# Substitutions in a nanobody designed against a Lentinula BTB domain-containing protein

Target, possibly a single domain of the protein: MWLYSYSYAPREIPRFASVFSSVYIGGSRVVKLQGIETHQFDLVLSLFYPKDLLHQEPKSFNDWSDILHVAHTIDMYQIGALAISKINDLGSTVSPVDKIDLANKYGIKEWLEPSYMALVGRLDDLTLEEDKKIGRGAQLIHSCRDAVRGQLQMLIEENNVYLPAP

Starting nanobody (VHH): EVQLQASGGGLVQPGGSLRLSCAASGITISDYWMSWYRQAPGKQREVVATIFRRGAKNYQDSVEGRFTISRDMAKNTVYLQMNSLKPEDTAVYFCNAEDPEDPRLNYWGQGTQVTVSS

Co-folded model of the target and the binder:
Amino acid sequence: MWLYSYSYAPREIPRFASVFSSVYIGGSRVVKLQGIETHQFDLVLSLFYPKDLLHQEPKSFNDWSDILHVAHTIDMYQIGALAISKINDLGSTVSPVDKIDLANKYGIKEWLEPSYMALVGRLDDLTLEEDKKIGRGAQLIHSCRDAVRGQLQMLIEENNVYLPAP
Amino acid sequence: EVQLQASGGGLVQPGGSLRLSCAASGITISDYWMSWYRQAPGKQREVVATIFRRGAKNYQDSVEGRFTISRDMAKNTVYLQMNSLKPEDTAVYFCNAEDPEDPRLNYWGQGTQVTVSS
């Protein structure tokens, strides 16, 4: 169930709220928005009313991913661009698998090549869970990794590995 | 100048159908949240249906399954197909275009009366 609360301290109601219908549950007014959970919408509200809400300041990848979900669902392009920028600011702390997942969900094409390249070049193979999360692209990663390993093994054998001088 | 021209209202019997049209000029409808609102006498204006910029749709619970919002990009026009009409659907219907990220970009059409009488 989605619950929206925004008007009791600020003079203005956020304009995006006007397009959502409301129902009454237990005497409380509840705004229904399919596909968005209350905590996700509250994160978006925190960008508009940071002092007048409980402190749900976006910090983590999950926070910005939730904001991106809301922005995509109701087509808030500037909020979506902000979330993408904030995820980029998190840098290498964000898994390439998570970036591929979001890129496929929300059409963030510029994340795809760098994230695939990171997984091809990574020492560890994809785990079963990572393979499942990436989906169709996982087979490409496996094939590229196998091809690189094959070429590197040939190079190593051709150059004869010497014991390094101390 | 932005103009939203709503039409297609009228008198209909319960169970009947109507199709409302909102022809837009001065904006491209895919840049906006396009909505139909309605206002019955003595009641607050309420949203009925919204089509978001990429085409996702949201409906008031009381009309879901009976009403369909759609748009024709070539004609720059938004529609509301209203089926299985009930007396409680009687209201003035308004077309709205809104950018929720810029409060200055909020436009309203003139209302069109829909009356459902037994």

The starting binder covers two largely helical stretches of the target, R15–V19 and H72–I79. Binder W33 bridges them, CDR2 meets target H72, I74, Y77 and the loop residue D75, and CDR3 touches both stretches. In the framework, binder D61 forms a salt bridge with K32 on a target strand.

All structures, and the effects of all sequence changes, are inferred by computation rather than measured. Numbering is sequential along each chain. Substitutions are always in the binder, and each variant is compared with the template, the best design up to that point.

## 1. E98K/P100Y/E101A

The prediction for E98K/P100Y/E101A is weaker binding. In the template's CDR3, E98 forms a salt bridge with target R15 and a hydrogen bond to S18, P100 rests on target F16, and E101 hydrogen-bonds to the target backbone at Y77–I79. The variant has no reliable pose. Lysine may repel the arginine and alanine lacks the carboxylate, but the effects cannot be separated.

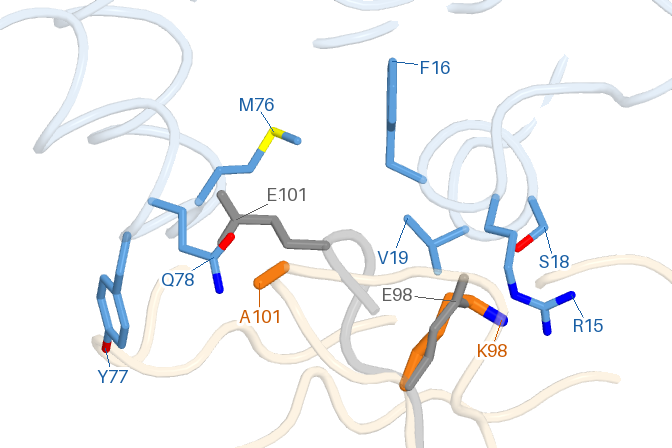
E98K and E101A laid onto the earlier pose near target R15, S18 and Y77, with old side chains gray, new ones orange and target residues blue. Each close-up shows one of several predicted models, with close polar atoms joined by dashes; the discussion ignores those that don't recur across predictions.

## 2. R54L

With R54L, predicted binding gets much worse. Binder R54, in CDR2, hydrogen-bonds to target H72 and forms a salt bridge with D75. A leucine side chain can do neither, which probably explains why the complex is no longer modelled with confidence.

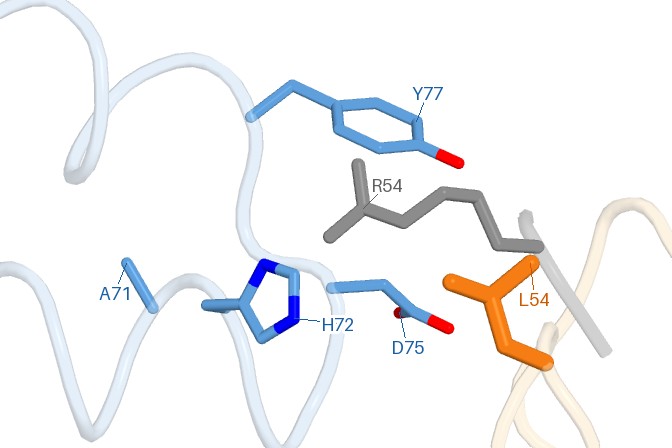
R54L beside target H72, D75 and Y77.

## 3. T50L

For this binder, T50L is predicted to hinder binding. T50, in CDR2, only grazes target V19, and the leucine variant finds no dependable pose. So light a contact explains little, though a larger side chain may not fit.

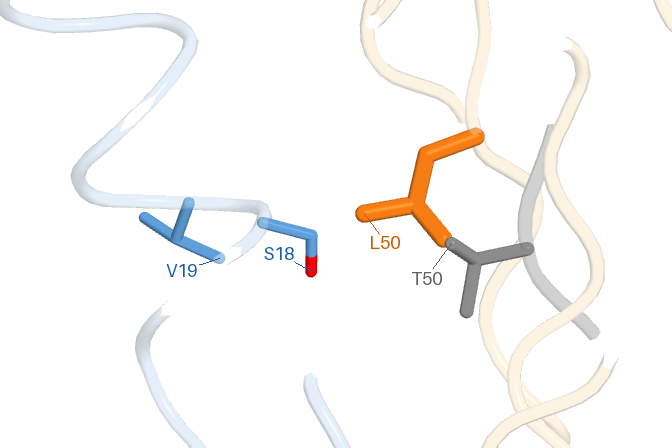
T50L beside target S18 and V19.

## 4. Y59W/E101R/R104D

The Y59W/E101R/R104D variant is predicted to bind better and becomes the template. In CDR2, Y59 had no stable contact, whereas W59 lies against target K32 and Q34 and shares a backbone hydrogen bond with K32. In CDR3, R101 trades the glutamate's contacts for packing on target Y77, and position 104 has no lasting contact before or after.

The pose also shifts. Binder W33 gains contacts with target R15 and D75, while binder Y37 loses its hydrogen bond to target S18, and R53 loses a bond to the target D75 backbone and its packing on Y77. The broad indole at the target strand plausibly helps, but no substitution is isolated.

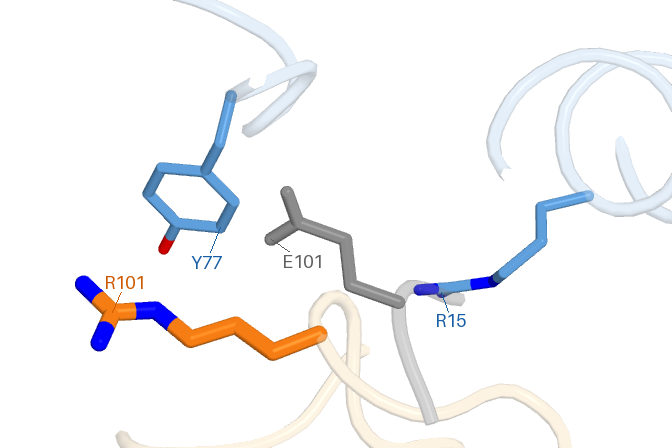
E101R near target R15 and Y77, with the old binder laid onto the new pose.

## 5. N58I/W59Y/P103D

Taken as a set, N58I/W59Y/P103D appears to disfavor predicted binding. In the template, N58 of CDR2 sits against target F20, V31 and L33, W59 pairs with the target strand, and P103 of CDR3 touches target R15. Isoleucine near hydrophobic residues and aspartate near arginine both seem chemically reasonable, yet no credible pose results, and the contacts do not show why.

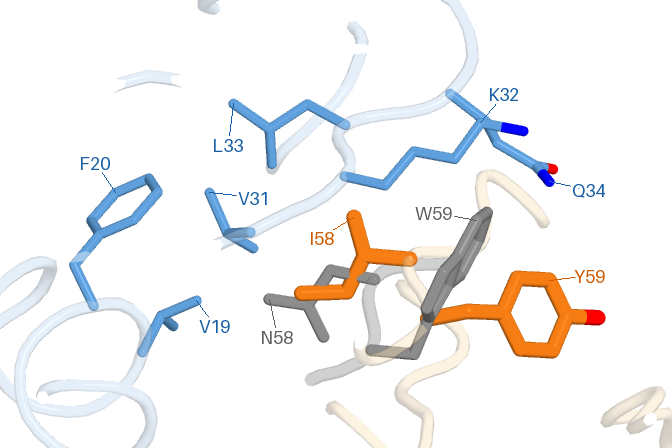
N58I and W59Y beside target F20 and V31–Q34.

## 6. F52Y/K57H/R101E

The computed verdict on F52Y/K57H/R101E is weaker binding. Binder F52, in CDR2, packs against target V19, F20 and I74; tyrosine keeps V19 and I74 but loses F20. H57 retains the lysine's backbone bonds to target Q34 and adds a hydrogen bond, and E101 still lies on target Y77. Elsewhere, the salt bridge from binder R54 to target D75 disappears. These losses may outweigh the new bond.

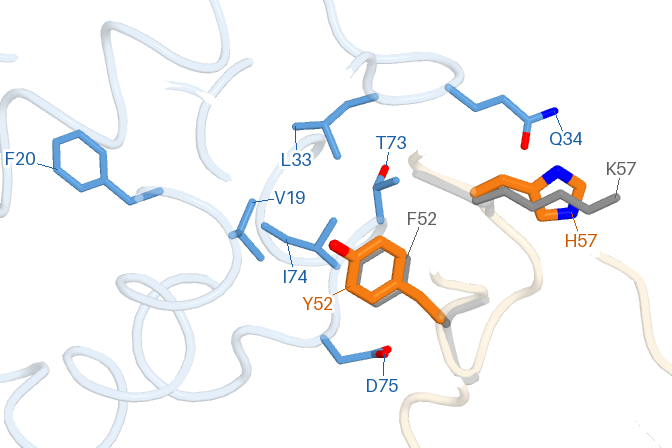
F52Y and K57H near target V19, F20, Q34 and I74.

## 7. R53L/R54N/R101I

With R53L/R54N/R101I, predicted binding falls sharply, and the pose becomes uncertain. In the template, R53 of CDR2 hydrogen-bonds to target D75 and Y77, R54 pairs its charge with D75, and R101 rests on Y77. Losing three positive charges near this aspartate is a plausible cause, consistent with R54L, although the individual costs are unknown.

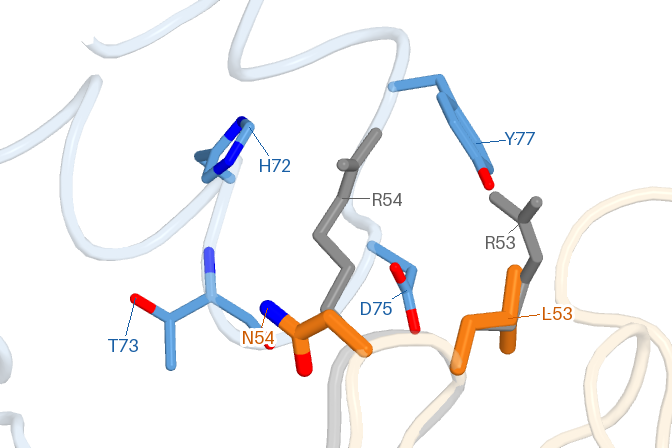
R53L and R54N laid onto the earlier pose near target H72, D75 and Y77.

## 8. G55W

In this binder, G55W is expected to hinder binding severely. G55, in CDR2, just brushes target Q34, and the variant cannot be placed reliably. The loop may need glycine's backbone freedom, or there may be no room for an indole.

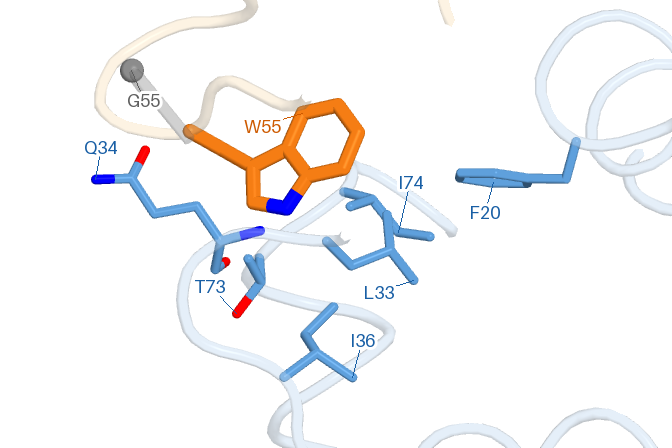
G55W laid onto the earlier pose near target L33, Q34 and T73.

## 9. W33L/F52H/N58V

The W33L/F52H/N58V variant is predicted to bind far worse and is dropped. W33, in CDR1, packs against target R15, V19 and D75 and hydrogen-bonds to D75, while F52 and N58 cover the hydrophobic surface around target F20. No convincing pose remains. Leucine lacks the indole's area and hydrogen-bond donor, and histidine is more polar than phenylalanine, so several changes could contribute.

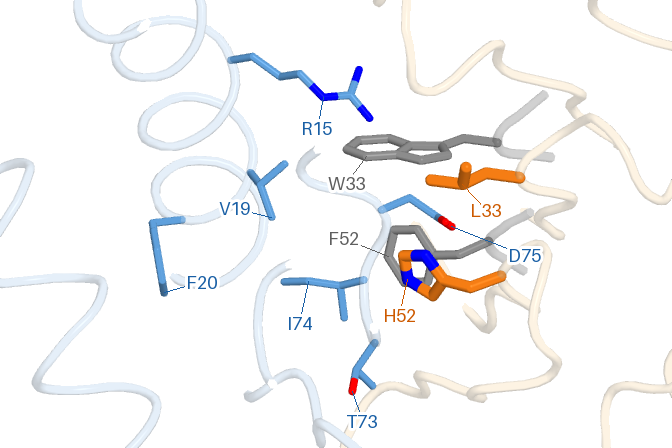
W33L and F52H near target R15, V19, I74 and D75.

## 10. T50I/F52R

Taken together, T50I/F52R appears strongly to disfavor predicted binding, leaving no well-defined pose. Arginine would bring a charge to target V19, F20 and I74, where the phenyl ring sat. Isoleucine enlarges a residue that only skims target V19, as leucine did in variant 3. Either could be costly.

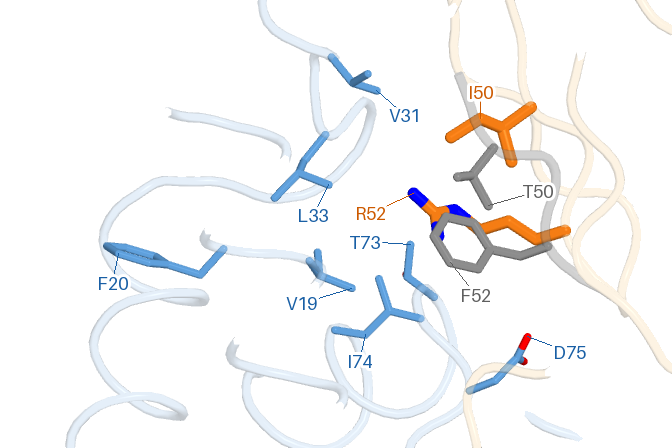
T50I and F52R near target V19, F20 and I74.

## 11. F52D

The prediction for F52D is much weaker binding. The ring's packing on target V19, F20 and I74 gives way to an unresolved pose. This single substitution suggests that the hydrophobic patch accommodates a short, charged side chain poorly.

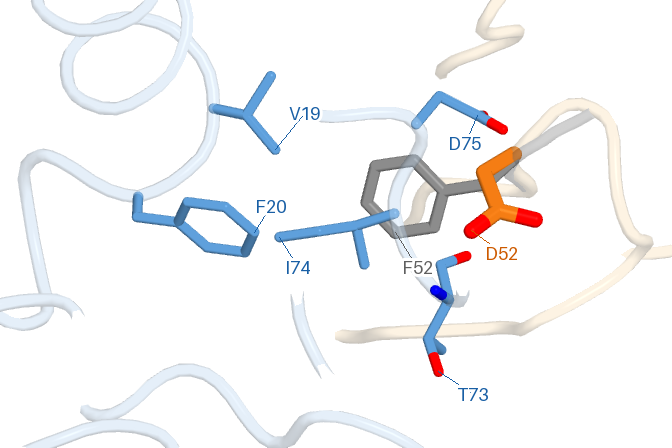
F52D laid onto the earlier pose near target V19, F20 and I74.

## 12. F52H

With F52H, predicted binding gets worse. Histidine still contacts target V19 and I74 but no longer reaches F20. The penalty is milder than for aspartate, suggesting that a flat ring preserves part of the fit, while a larger, nonpolar one suits the patch better.

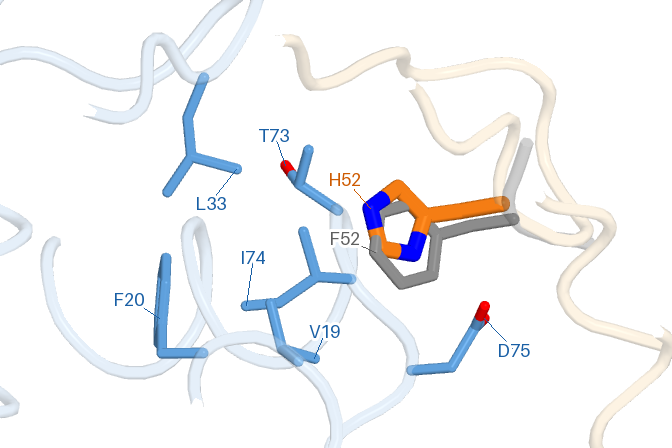
F52H beside target V19, F20 and I74.

## 13. F52I/W59F/P100L

For this binder, F52I/W59F/P100L is predicted to hinder binding greatly. In the template, F52 fills the hydrophobic patch, W59 lies on target K32 and Q34, and P100 hydrogen-bonds through its backbone to target R15 while touching D75 and Y77. The replacements are all hydrophobic, yet no trustworthy pose emerges. Shape or loop rigidity may matter, though the responsible position is unknown.

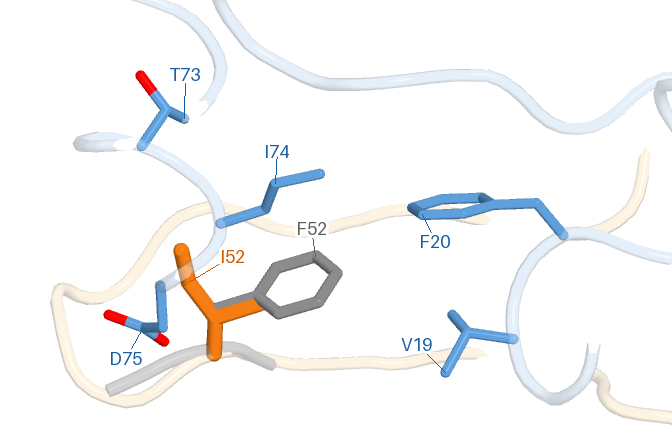
F52I laid onto the earlier pose near target V19, F20 and I74.

## 14. N58I/W59Y

The N58I/W59Y variant shows no clear gain or loss in predicted binding, so the template stays. I58 contacts target V19, F20 and V23, where asparagine met F20, V31 and L33. Y59 has no stable contact, and binder K57 loses its backbone pairing with target Q34. New hydrophobic packing may offset the lost strand contacts.

Variant 5 differs only by P103D, which implicates that substitution in its poorer result, at least in this background.

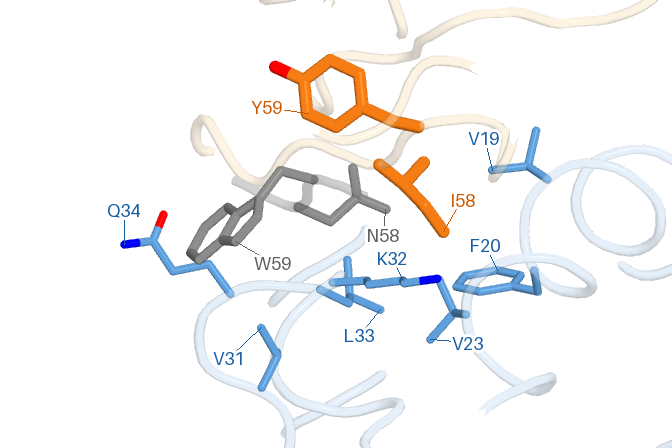
N58I and W59Y near target V19, F20, V23 and K32.

## 15. R53T

Taken on its own, R53T appears to favor predicted binding, and it is carried forward. Threonine keeps the backbone hydrogen bond and packing with target D75, gives up the arginine's bond to target Y77, and adds a side-chain hydrogen bond to D75. A short hydroxyl-bearing residue seems well placed for this aspartate, so position 53 need not be positively charged.

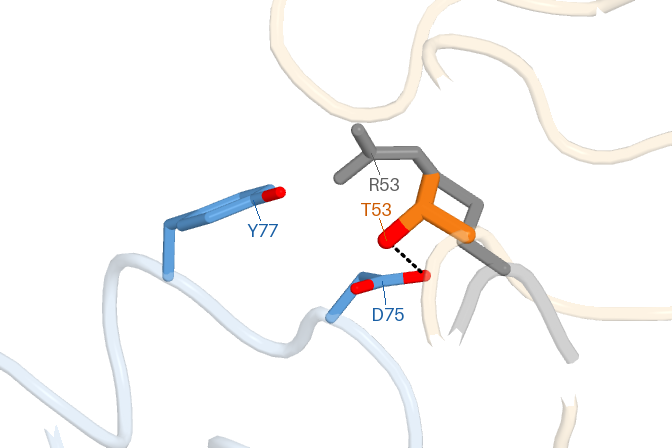
R53T beside target D75 and Y77.

## 16. N58S/D99S

The computed verdict on N58S/D99S is better binding, and both substitutions enter the template. Position 58 touches target L33 as either asparagine or serine. In CDR3, D99 made a backbone hydrogen bond to target R15, which S99 only grazes. These contacts do not explain the gain, and neither serine can be credited alone.

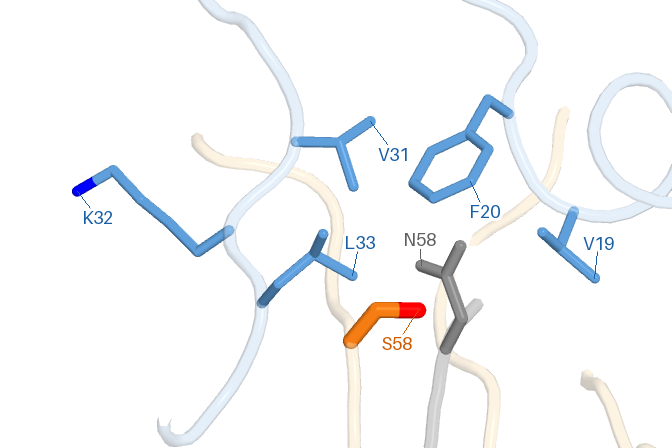
N58S near target F20, V31 and L33.

## 17. G55W

When G55W is made in the updated template, predicted binding again gets much worse. The glycine still lies at the margin of target Q34, and tryptophan again leaves the pose in doubt. The intervening changes evidently do not relieve the presumed crowding or loop strain.

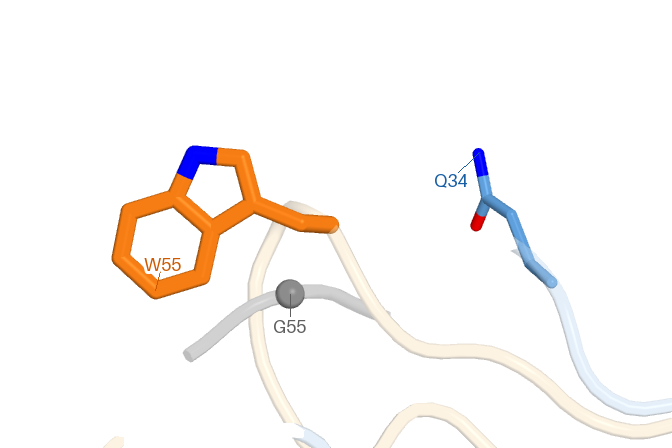
G55W laid onto the earlier pose beside target Q34.

## 18. G55T/A56S/R101F

In this binder, G55T/A56S/R101F is expected to hinder binding markedly. G55 and A56, in CDR2, lightly touch target Q34, with A56 also near T73, and R101 packs on target Y77. Phenylalanine could in principle stack on that tyrosine, but no secure pose is found. Replacing the glycine is a suspect, given G55W, although it is not isolated here.

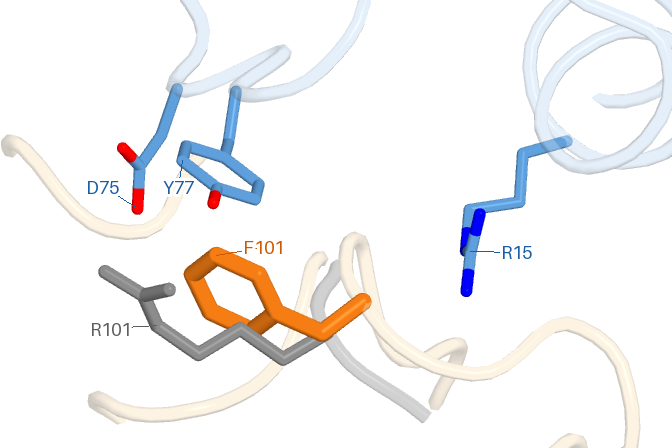
R101F near target R15, D75 and Y77.

## The resulting design

Variant 16 is the best overall: EVQLQASGGGLVQPGGSLRLSCAASGITISDYWMSWYRQAPGKQREVVATIFTRGAKSWQDSVEGRFTISRDMAKNTVYLQMNSLKPEDTAVYFCNAESPRDPDLNYWGQGTQVTVSS

It carries R53T/N58S/Y59W/D99S/E101R/R104D and is predicted to bind far better than the starting design, with an interface modelled at moderate confidence.

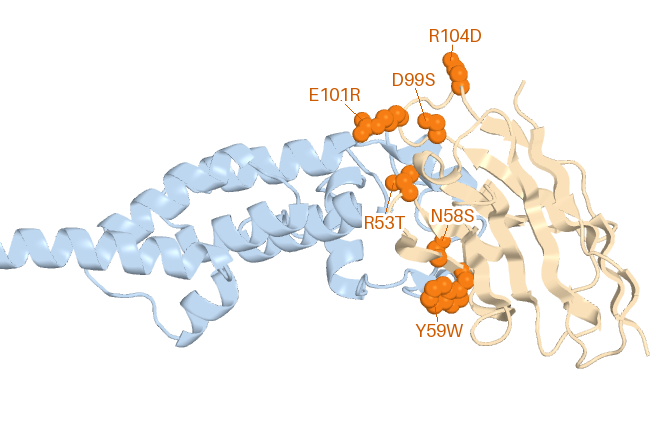
The whole final complex, with the target pale blue, the binder pale orange and side chains that differ from the start as orange spheres.

## What the target favors

The predictions favor a cluster of hydrogen-bond donors around target D75: the indole of binder W33, the hydroxyl of T53, and R54, which supplies a salt bridge and also contacts target H72. They favor phenylalanine at binder position 52, which ends up against target L33 and I74, with W33 and V47 covering target V19.

Along target V30–Q34, the best model uses backbone hydrogen bonds from binder K57, W59 and D61, with acidic D61 and E64 pairing with target K32. Tryptophan at 59 is compatible with this arrangement, though its benefit is never isolated. Binder Y37 and E98 hydrogen-bond to target S18, and P100 and R101 cover target Y77.

The predictions disfavor polar or charged replacements for binder F52, loss of the arginine at 54, added bulk at 50 or 55 and, less directly, aspartate in place of P103.